Reshaping a minibinder against RlpA

The target is the endolytic peptidoglycan transglycosylase RlpA, with this sequence: MTKTLTTAALLMTLLPIAFESQARPNPGHTQKGMASYYHDSLHGQKTASGQRYSKNRLSAAHKTLPLGTQIRVTDTLTGNSIVVRVNDRGPFVKGRIVDLSREAASELGMIKRGVTSVKLEVLSLPPRHDS

The starting design is a 94-residue minibinder: SQWILYALLNAIGQAMNIGDDKEAYEAVEMFIREMIRMAEASEDPEDKELAKALKKLLKKRGKYKARELIKELIKVLKKYGQTEYVKILESILQ

Computed backbone of the complex, before any changes:
């Protein structure tokens, strides 16, 4: 029984970027990768949390951490750190692990570089909901 | 979902801002593919036509530089009334 649905299933497996499951790593969990920050044209646009992105607030996007997770982001080139809260999903670019708000990127000192190598550390998770 | 499209527009803007043409091109391709997925899931016949136009654009992507691909994408999105995404993409090209 040869399945043409297998070809359609391959197409379906390429489609949804947004369906990654959430993760709940323990506080102290770390991740290394590249950070970038929001383009100014996204100011005021809807985020995954339902909040609107503000370039003037401290926030971050992450693919899988629960919305509300507090993280420390350390620039591995400079040693500078900032603490932000995850309120959005993304980035969806290979090798990128976090997008910072413009304000957070400014405080970290990465605006001119645009992209920098970081270590991300989970500090706290939001309260778990039972349903 | 609409926030996914905003995240992909953000990726396009970031890549254009740092001058990484290959990263920008990949982000535009991801945006087009996600728009196709959403448009095909829609029951609106005009969204079916949008999906067809985006598929045609995707087949022509060849050796476009990212800036040229963005300009072609804007033409398609304007034709199908996608004005909010057009406004963001035009801001990115500035």

Every structure and binding outcome described here is a computed prediction, not a measurement.

What happens when binder Ile88 is swapped to Asn? The candidate is expected to be a much weaker binder than its parent, the best design so far, which here is the starting one. Ile88, in helix 5, rests against target Gln45, and with Asn the binder can no longer be placed reliably. This position probably needs a nonpolar side chain.

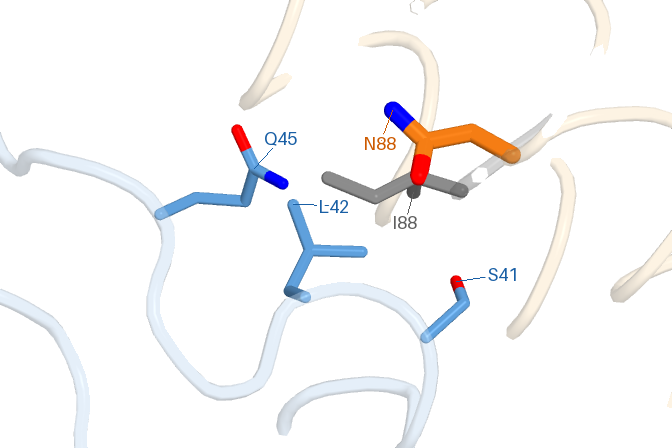
Binder Ile88 to Asn near target Ser41, Leu42 and Gln45, with the old side chain gray, the new one orange and target residues blue. Only one of the repeated predictions is pictured each time, with dashes for its possible hydrogen bonds; the text counts only contacts that most of the models share.

How does the binder fare with Glu84 to Phe, also in helix 5? It underperforms in silico. Glu84 only grazes target Gln45, whereas Phe packs against it, but the binder shifts. New contacts form elsewhere while binder Tyr6 loses its hold on target Leu42 and Gln45, which may cost more than the ring gains.

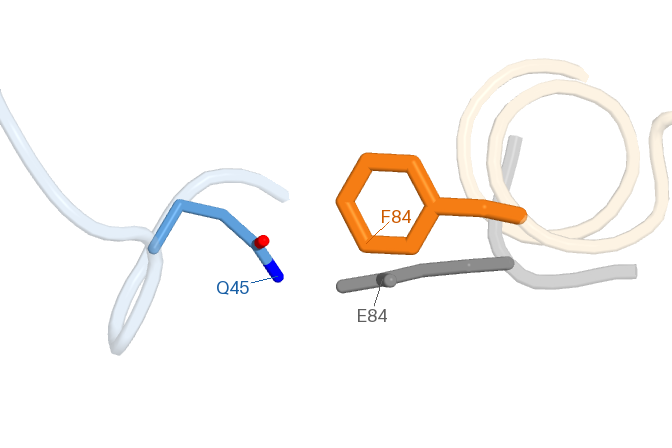
Binder Glu84 to Phe beside target Gln45.

What does Trp3 to Asp do in the binder's first helix? It is predicted to weaken binding. The broad indole lies against target Thr47, Ala48, Arg89 and Phe92, of which Asp reaches only Ala48. Binder Gln14 also loses hydrogen bonds to target Ser36 and Asp99. Some packing appears elsewhere, but apparently too little to replace the ring.

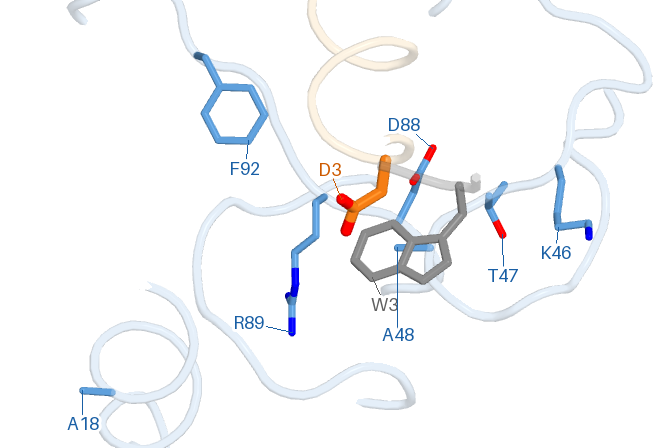
Binder Trp3 to Asp among target Thr47, Ala48, Arg89 and Phe92.

What follows from swapping binder Gly13 to Ala in helix 1? The swap is predicted to be advantageous, and this candidate becomes the parent. Gly hardly reaches target His39, but the added methyl group packs against it, and binder Ile88 gains contact with target Ser41. Ala also favors a helix more than Gly does, which may contribute.

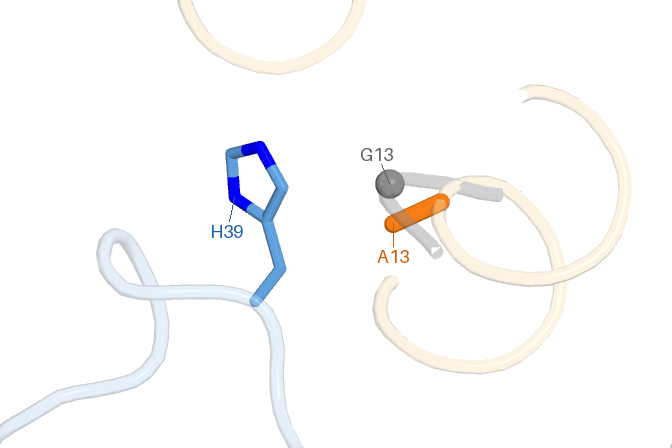
Binder Gly13 to Ala beside target His39.

How does Glu23 to Phe, in binder helix 2, affect the complex? It is predicted to destabilize it severely. Glu23 only brushes target Val93 and Lys94 in the parent, so its contacts do not explain why the candidate has no dependable binding mode. In the starting design it forms a salt bridge with target Arg96, suggesting that its charge matters.

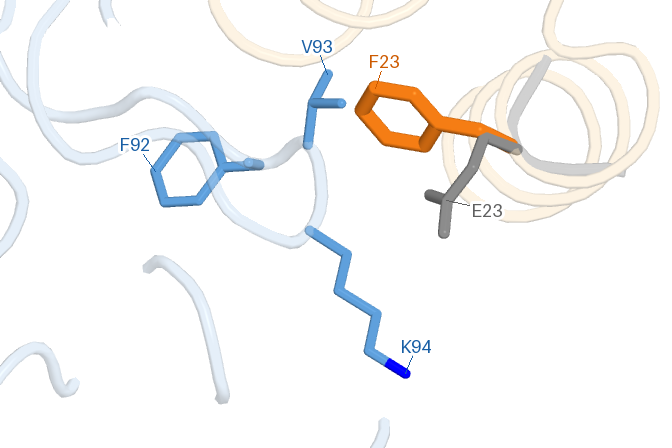
Binder Glu23 to Phe, laid onto the parent's pose, near target Phe92, Val93 and Lys94.

What comes of binder Asn10 to Val, midway along helix 1? The swap is predicted to be highly damaging. Asn10 sits against target Tyr38 and Leu42 and makes hydrogen bonds to target Asp99 and the backbone of His39. The Val side chain is similar in size but can make neither bond, a likely reason why the candidate finds no convincing position on the target.

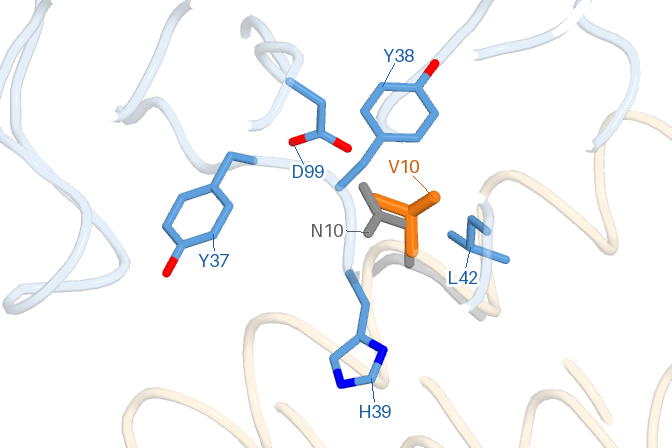
Binder Asn10 to Val among target Tyr38, His39, Leu42 and Asp99.

What about binder Glu23 to Arg? This candidate is expected to be a far weaker binder. The light contacts of Glu again give way to an uncertain placement. A positive charge could be repelled by target Lys94 and Arg96, but since neutral Phe also fares badly, losing the acid is the simpler inference.

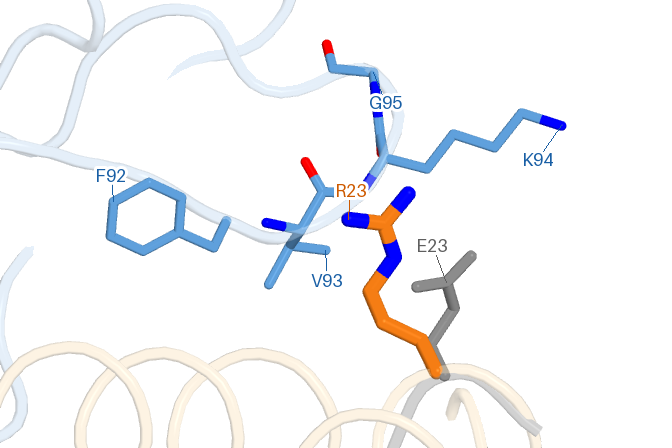
Binder Glu23 to Arg, laid onto the parent's pose, near target Val93, Lys94 and Gly95.

What do Ala11 to Asp and Asn17 to Arg do together in binder helix 1? They are predicted to strengthen binding greatly, and both pass into the new parent. Ala11 only skims target Phe92 and Val93, while Asp presses against Pro91 and Val93 and hydrogen bonds to the backbone of Phe92, although it lies near the like charge of target Asp99. Asn17 scarcely meets target Gly114, while the longer Arg rests on it and bonds to the backbone of target Ile111 and Lys112. Binder Ile92 loses contact with target His39. The new backbone bonds plausibly outweigh the drawbacks, but the gain cannot be assigned to either swap alone.

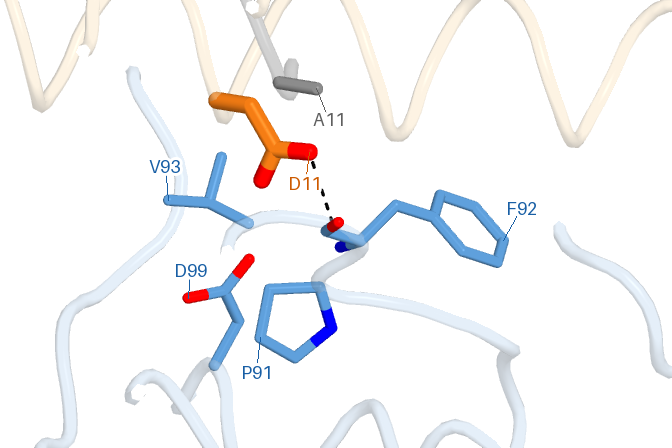
Binder Ala11 to Asp near target Pro91, Phe92, Val93 and Asp99.

How does the binder respond to Asn10 to His? It underperforms in silico by a wide margin. In this parent, Asn10 hydrogen bonds to target Asp99 and to the backbone of target Tyr37 and His39. His keeps the Asp99 bond and packs against more residues, but both backbone bonds disappear and the binder moves. The site seems to need the geometry of the small amide as well as its polarity.

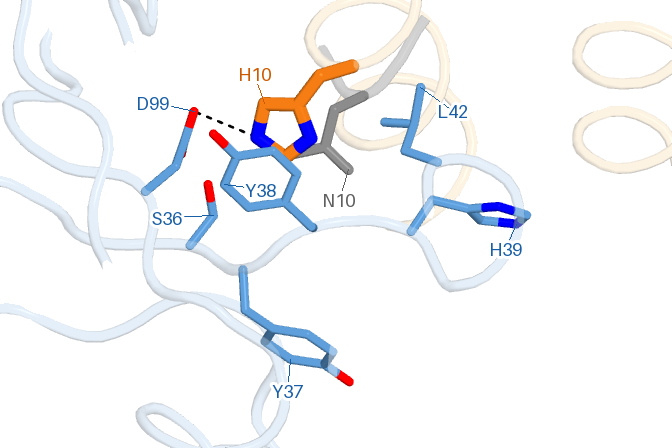
Binder Asn10 to His among target Tyr37, Tyr38, His39, Leu42 and Asp99.

What is the effect of Arg37 to Tyr in binder helix 2? The swap is predicted to be tolerated, with no clear change, so the parent stays. Arg37 makes only glancing contact with target Thr13, outside the main site, and Tyr has no consistent partner. There appears to be little interface here to gain or lose.

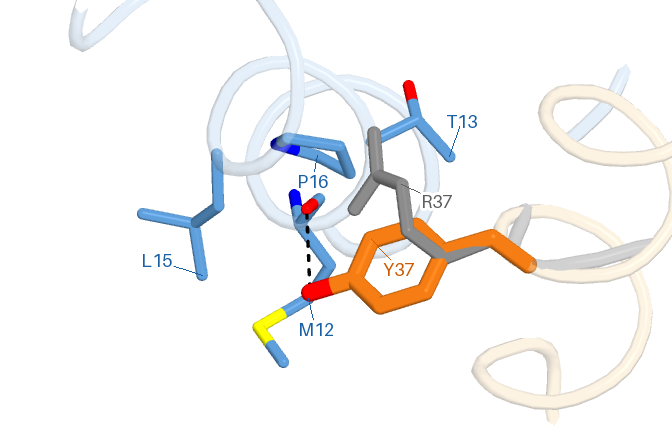
Binder Arg37 to Tyr, with the parent laid onto the new pose, near target Met12, Thr13, Leu15 and Pro16.

What happens when binder Asp11 to Phe is paired with Ile18 to Trp in helix 1? The pair is predicted to weaken binding. Phe11 lies against target Phe92 and Val93 but lacks the backbone hydrogen bond that Asp makes. Ile18 contacts only target Val115, while Trp also covers Ser36, Tyr37 and Gly114. The binder shifts, and its Leu8 and Glu23 come away from target Phe92 and Val93. The extra aromatic surface seems not to repay these losses, though this candidate cannot separate the two swaps.

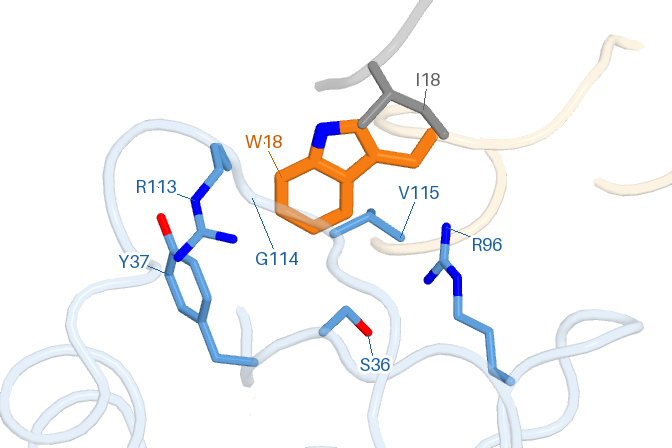
Binder Ile18 to Trp near target Ser36, Tyr37, Gly114 and Val115.

How do binder Ala13 to Tyr and Arg37 to Gln fare together? They are predicted to destabilize the complex markedly. Tyr13 packs against target His39 as Ala does, and Gln37 gives up only a faint contact with target Thr13, so the contacts offer no clear explanation. Since position 37 tolerates another swap, bulk at position 13 is the likelier cause, but it is not tested alone.

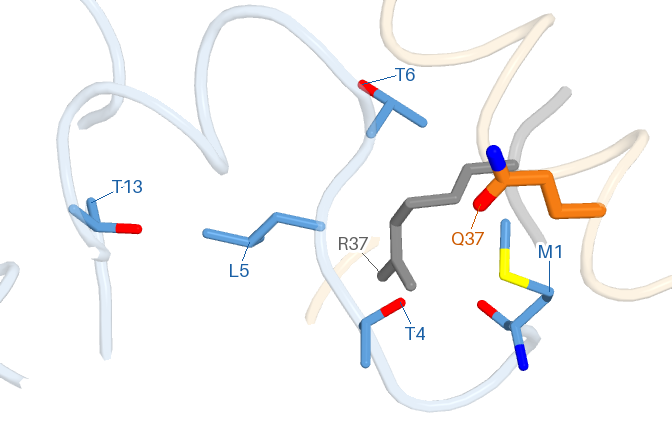
Binder Arg37 to Gln, shown with target Thr4, Leu5, Thr6 and Thr13.

What do Glu84 to Ser and Ile88 to Gln bring to binder helix 5? The candidate is expected to be a weaker binder. In this parent Glu84 hydrogen bonds to target Gln45, a contact the short Ser does not keep. Gln88 trades the packing of Ile against target Ser41 and Leu42 for a bond to the Ser41 backbone. Either loss may matter, and the second fits the earlier result with polar Asn at position 88.

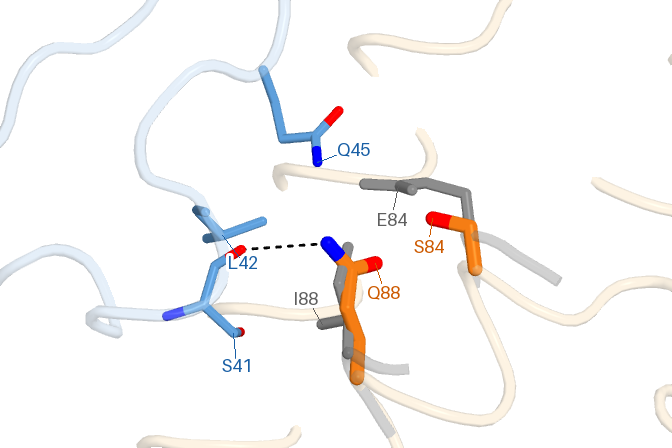
Binder Glu84 to Ser and Ile88 to Gln near target Ser41, Leu42 and Gln45.

What if the binder takes Tyr6 to Ser in helix 1 and Ile92 to Asn in helix 5? The combination is predicted to be very damaging. Tyr6 lies across target Leu42 and Gln45 and hydrogen bonds to Gln45, whereas Ser hardly reaches either. Position 92 is in only marginal contact with target His39 before and after. Losing the Tyr ring is therefore the more evident cause, though Asn92 may share in the effect.

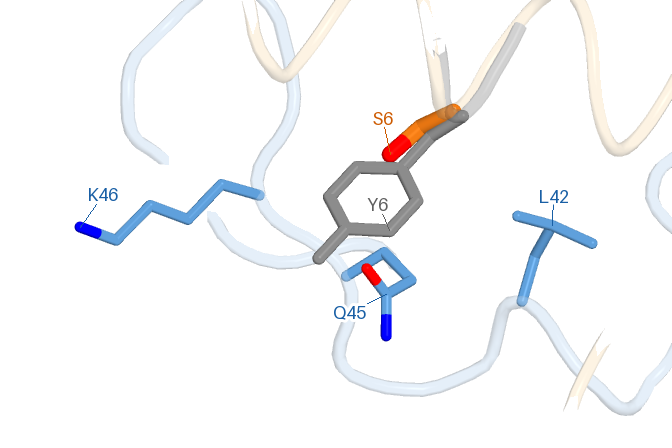
Binder Tyr6 to Ser near target Leu42, Gln45 and Lys46.

Where does Gln14 to Thr, in binder helix 1, leave the design? The candidate outperforms the parent in silico and replaces it. Thr keeps the packing against target Ser36 but gives up a hydrogen bond to the backbone of target Tyr37, while binder Ile92 regains contact with target His39. The local contacts do not explain the gain, although a shorter side chain may let the binder settle more closely.

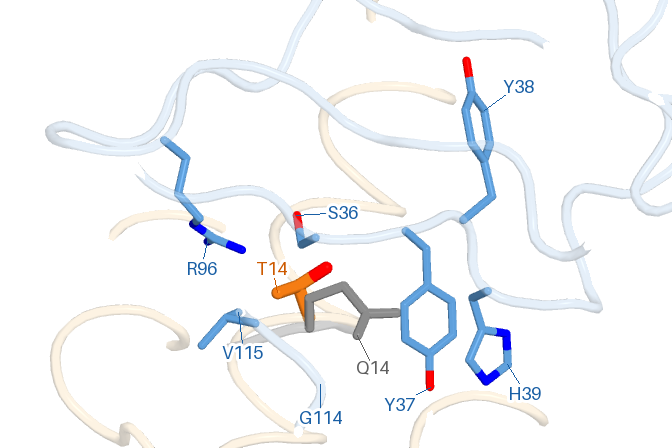
Binder Gln14 to Thr near target Ser36, Tyr37, Tyr38 and His39.

What does binder Asp11 to Phe do on its own? It is predicted to weaken binding sharply. Phe retains contact with target Val93 but loses Pro91 and the hydrogen bond to the Phe92 backbone. The binder moves, and although its Trp3 gains target Phe92, its Leu8 and Glu23 again lose their packing. Both candidates carrying Phe11 fall behind, suggesting that the backbone bond is worth more than relief from the nearby charge of target Asp99.

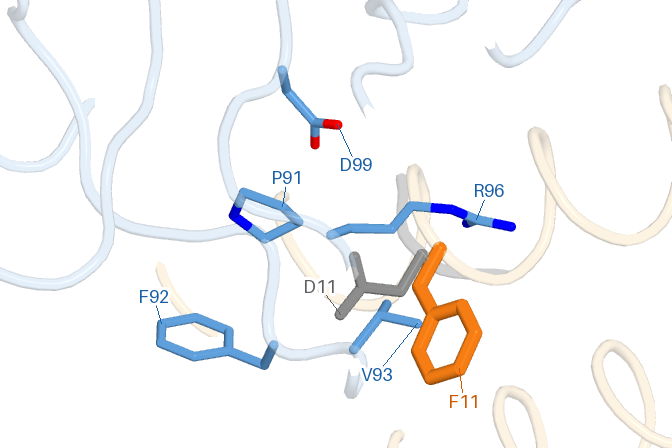
Binder Asp11 to Phe near target Pro91, Phe92, Val93 and Asp99.

How does the complex respond to binder Asn10 to Trp with Ile88 to Asn? The swaps are predicted to destabilize it severely. In the parent, Asn10 bonds to target His39 and Asp99, and Ile88 rests on target Ser41 and Leu42, but the candidate cannot be positioned with any certainty. Asn88 alone does similar harm to the starting design, so the share due to Trp10 is unknown, though such a large ring is unlikely to suit that site.

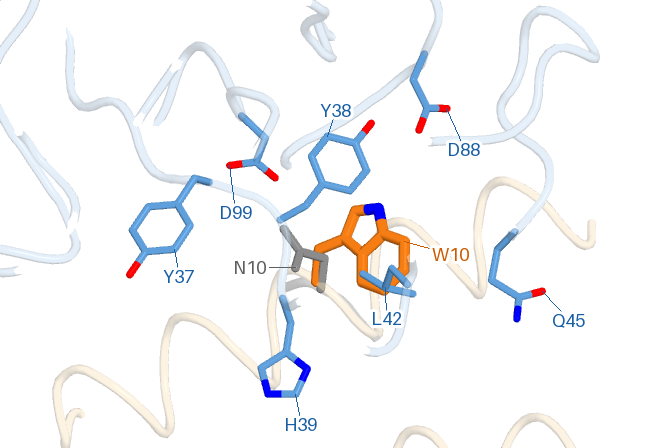
Binder Asn10 to Trp, laid onto the parent's pose, among target Tyr38, His39, Leu42 and Asp99.

What comes of binder Trp3 to Tyr? The swap is predicted to be tolerated, leaving binding about the same, and the parent is kept. Tyr covers target Thr47, Ala48 and Arg89 just as Trp does. Set beside the result with Asp, this suggests that the patch wants an aromatic face and that either ring supplies enough.

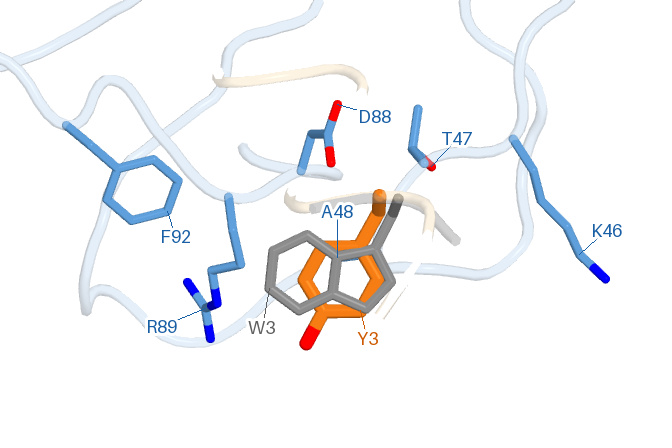
Binder Trp3 to Tyr near target Thr47, Ala48 and Arg89.

The best design overall carries Ala11 to Asp, Gly13 to Ala, Gln14 to Thr and Asn17 to Arg. Its interface is modelled with confidence, and it is expected to be a much stronger binder than the starting design. Its sequence is: SQWILYALLNDIATAMRIGDDKEAYEAVEMFIREMIRMAEASEDPEDKELAKALKKLLKKRGKYKARELIKELIKVLKKYGQTEYVKILESILQ

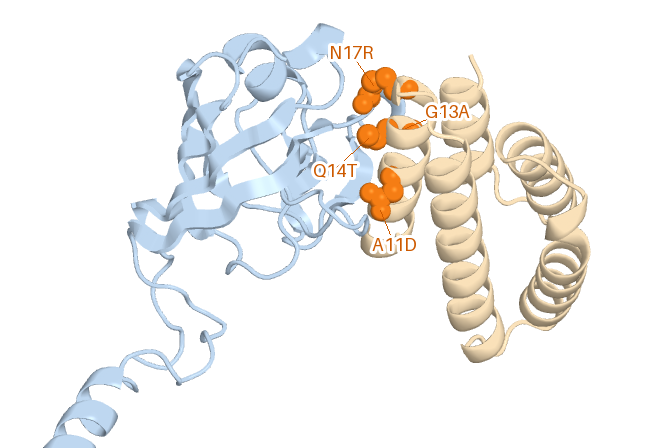
The final complex, with the target pale blue, the binder pale orange and the side chains that differ from the start as orange spheres.

Against this target, the predictions favor a binder whose first helix combines packing with well-placed hydrogen bonds to the target's backbone. At its center are binder Asn10, bonded to target His39 and Asp99, and binder Asp11, bonded to target Phe92. Around them, the predictions favor an aromatic ring at binder position 3 over target Thr47, Ala48 and Arg89, probably Tyr at position 6 against target Leu42 and Gln45, and compact residues at positions 13 and 14, with Ala by target His39 and Thr by target Ser36. Binder Arg17, which ends up against target Tyr37, is part of the largest gain but is never tested alone.

Beyond that helix, the predictions favor an acid at binder position 23 near target Arg96, Glu at position 84 beside target Gln45, and nonpolar Ile at position 88 against target Ser41 and Leu42. They argue against replacing binder Asn10, removing the acids at positions 11 and 23, making position 88 polar, trading interface rings for small polar groups, or adding large rings that gain local contact while displacing the rest of the binder.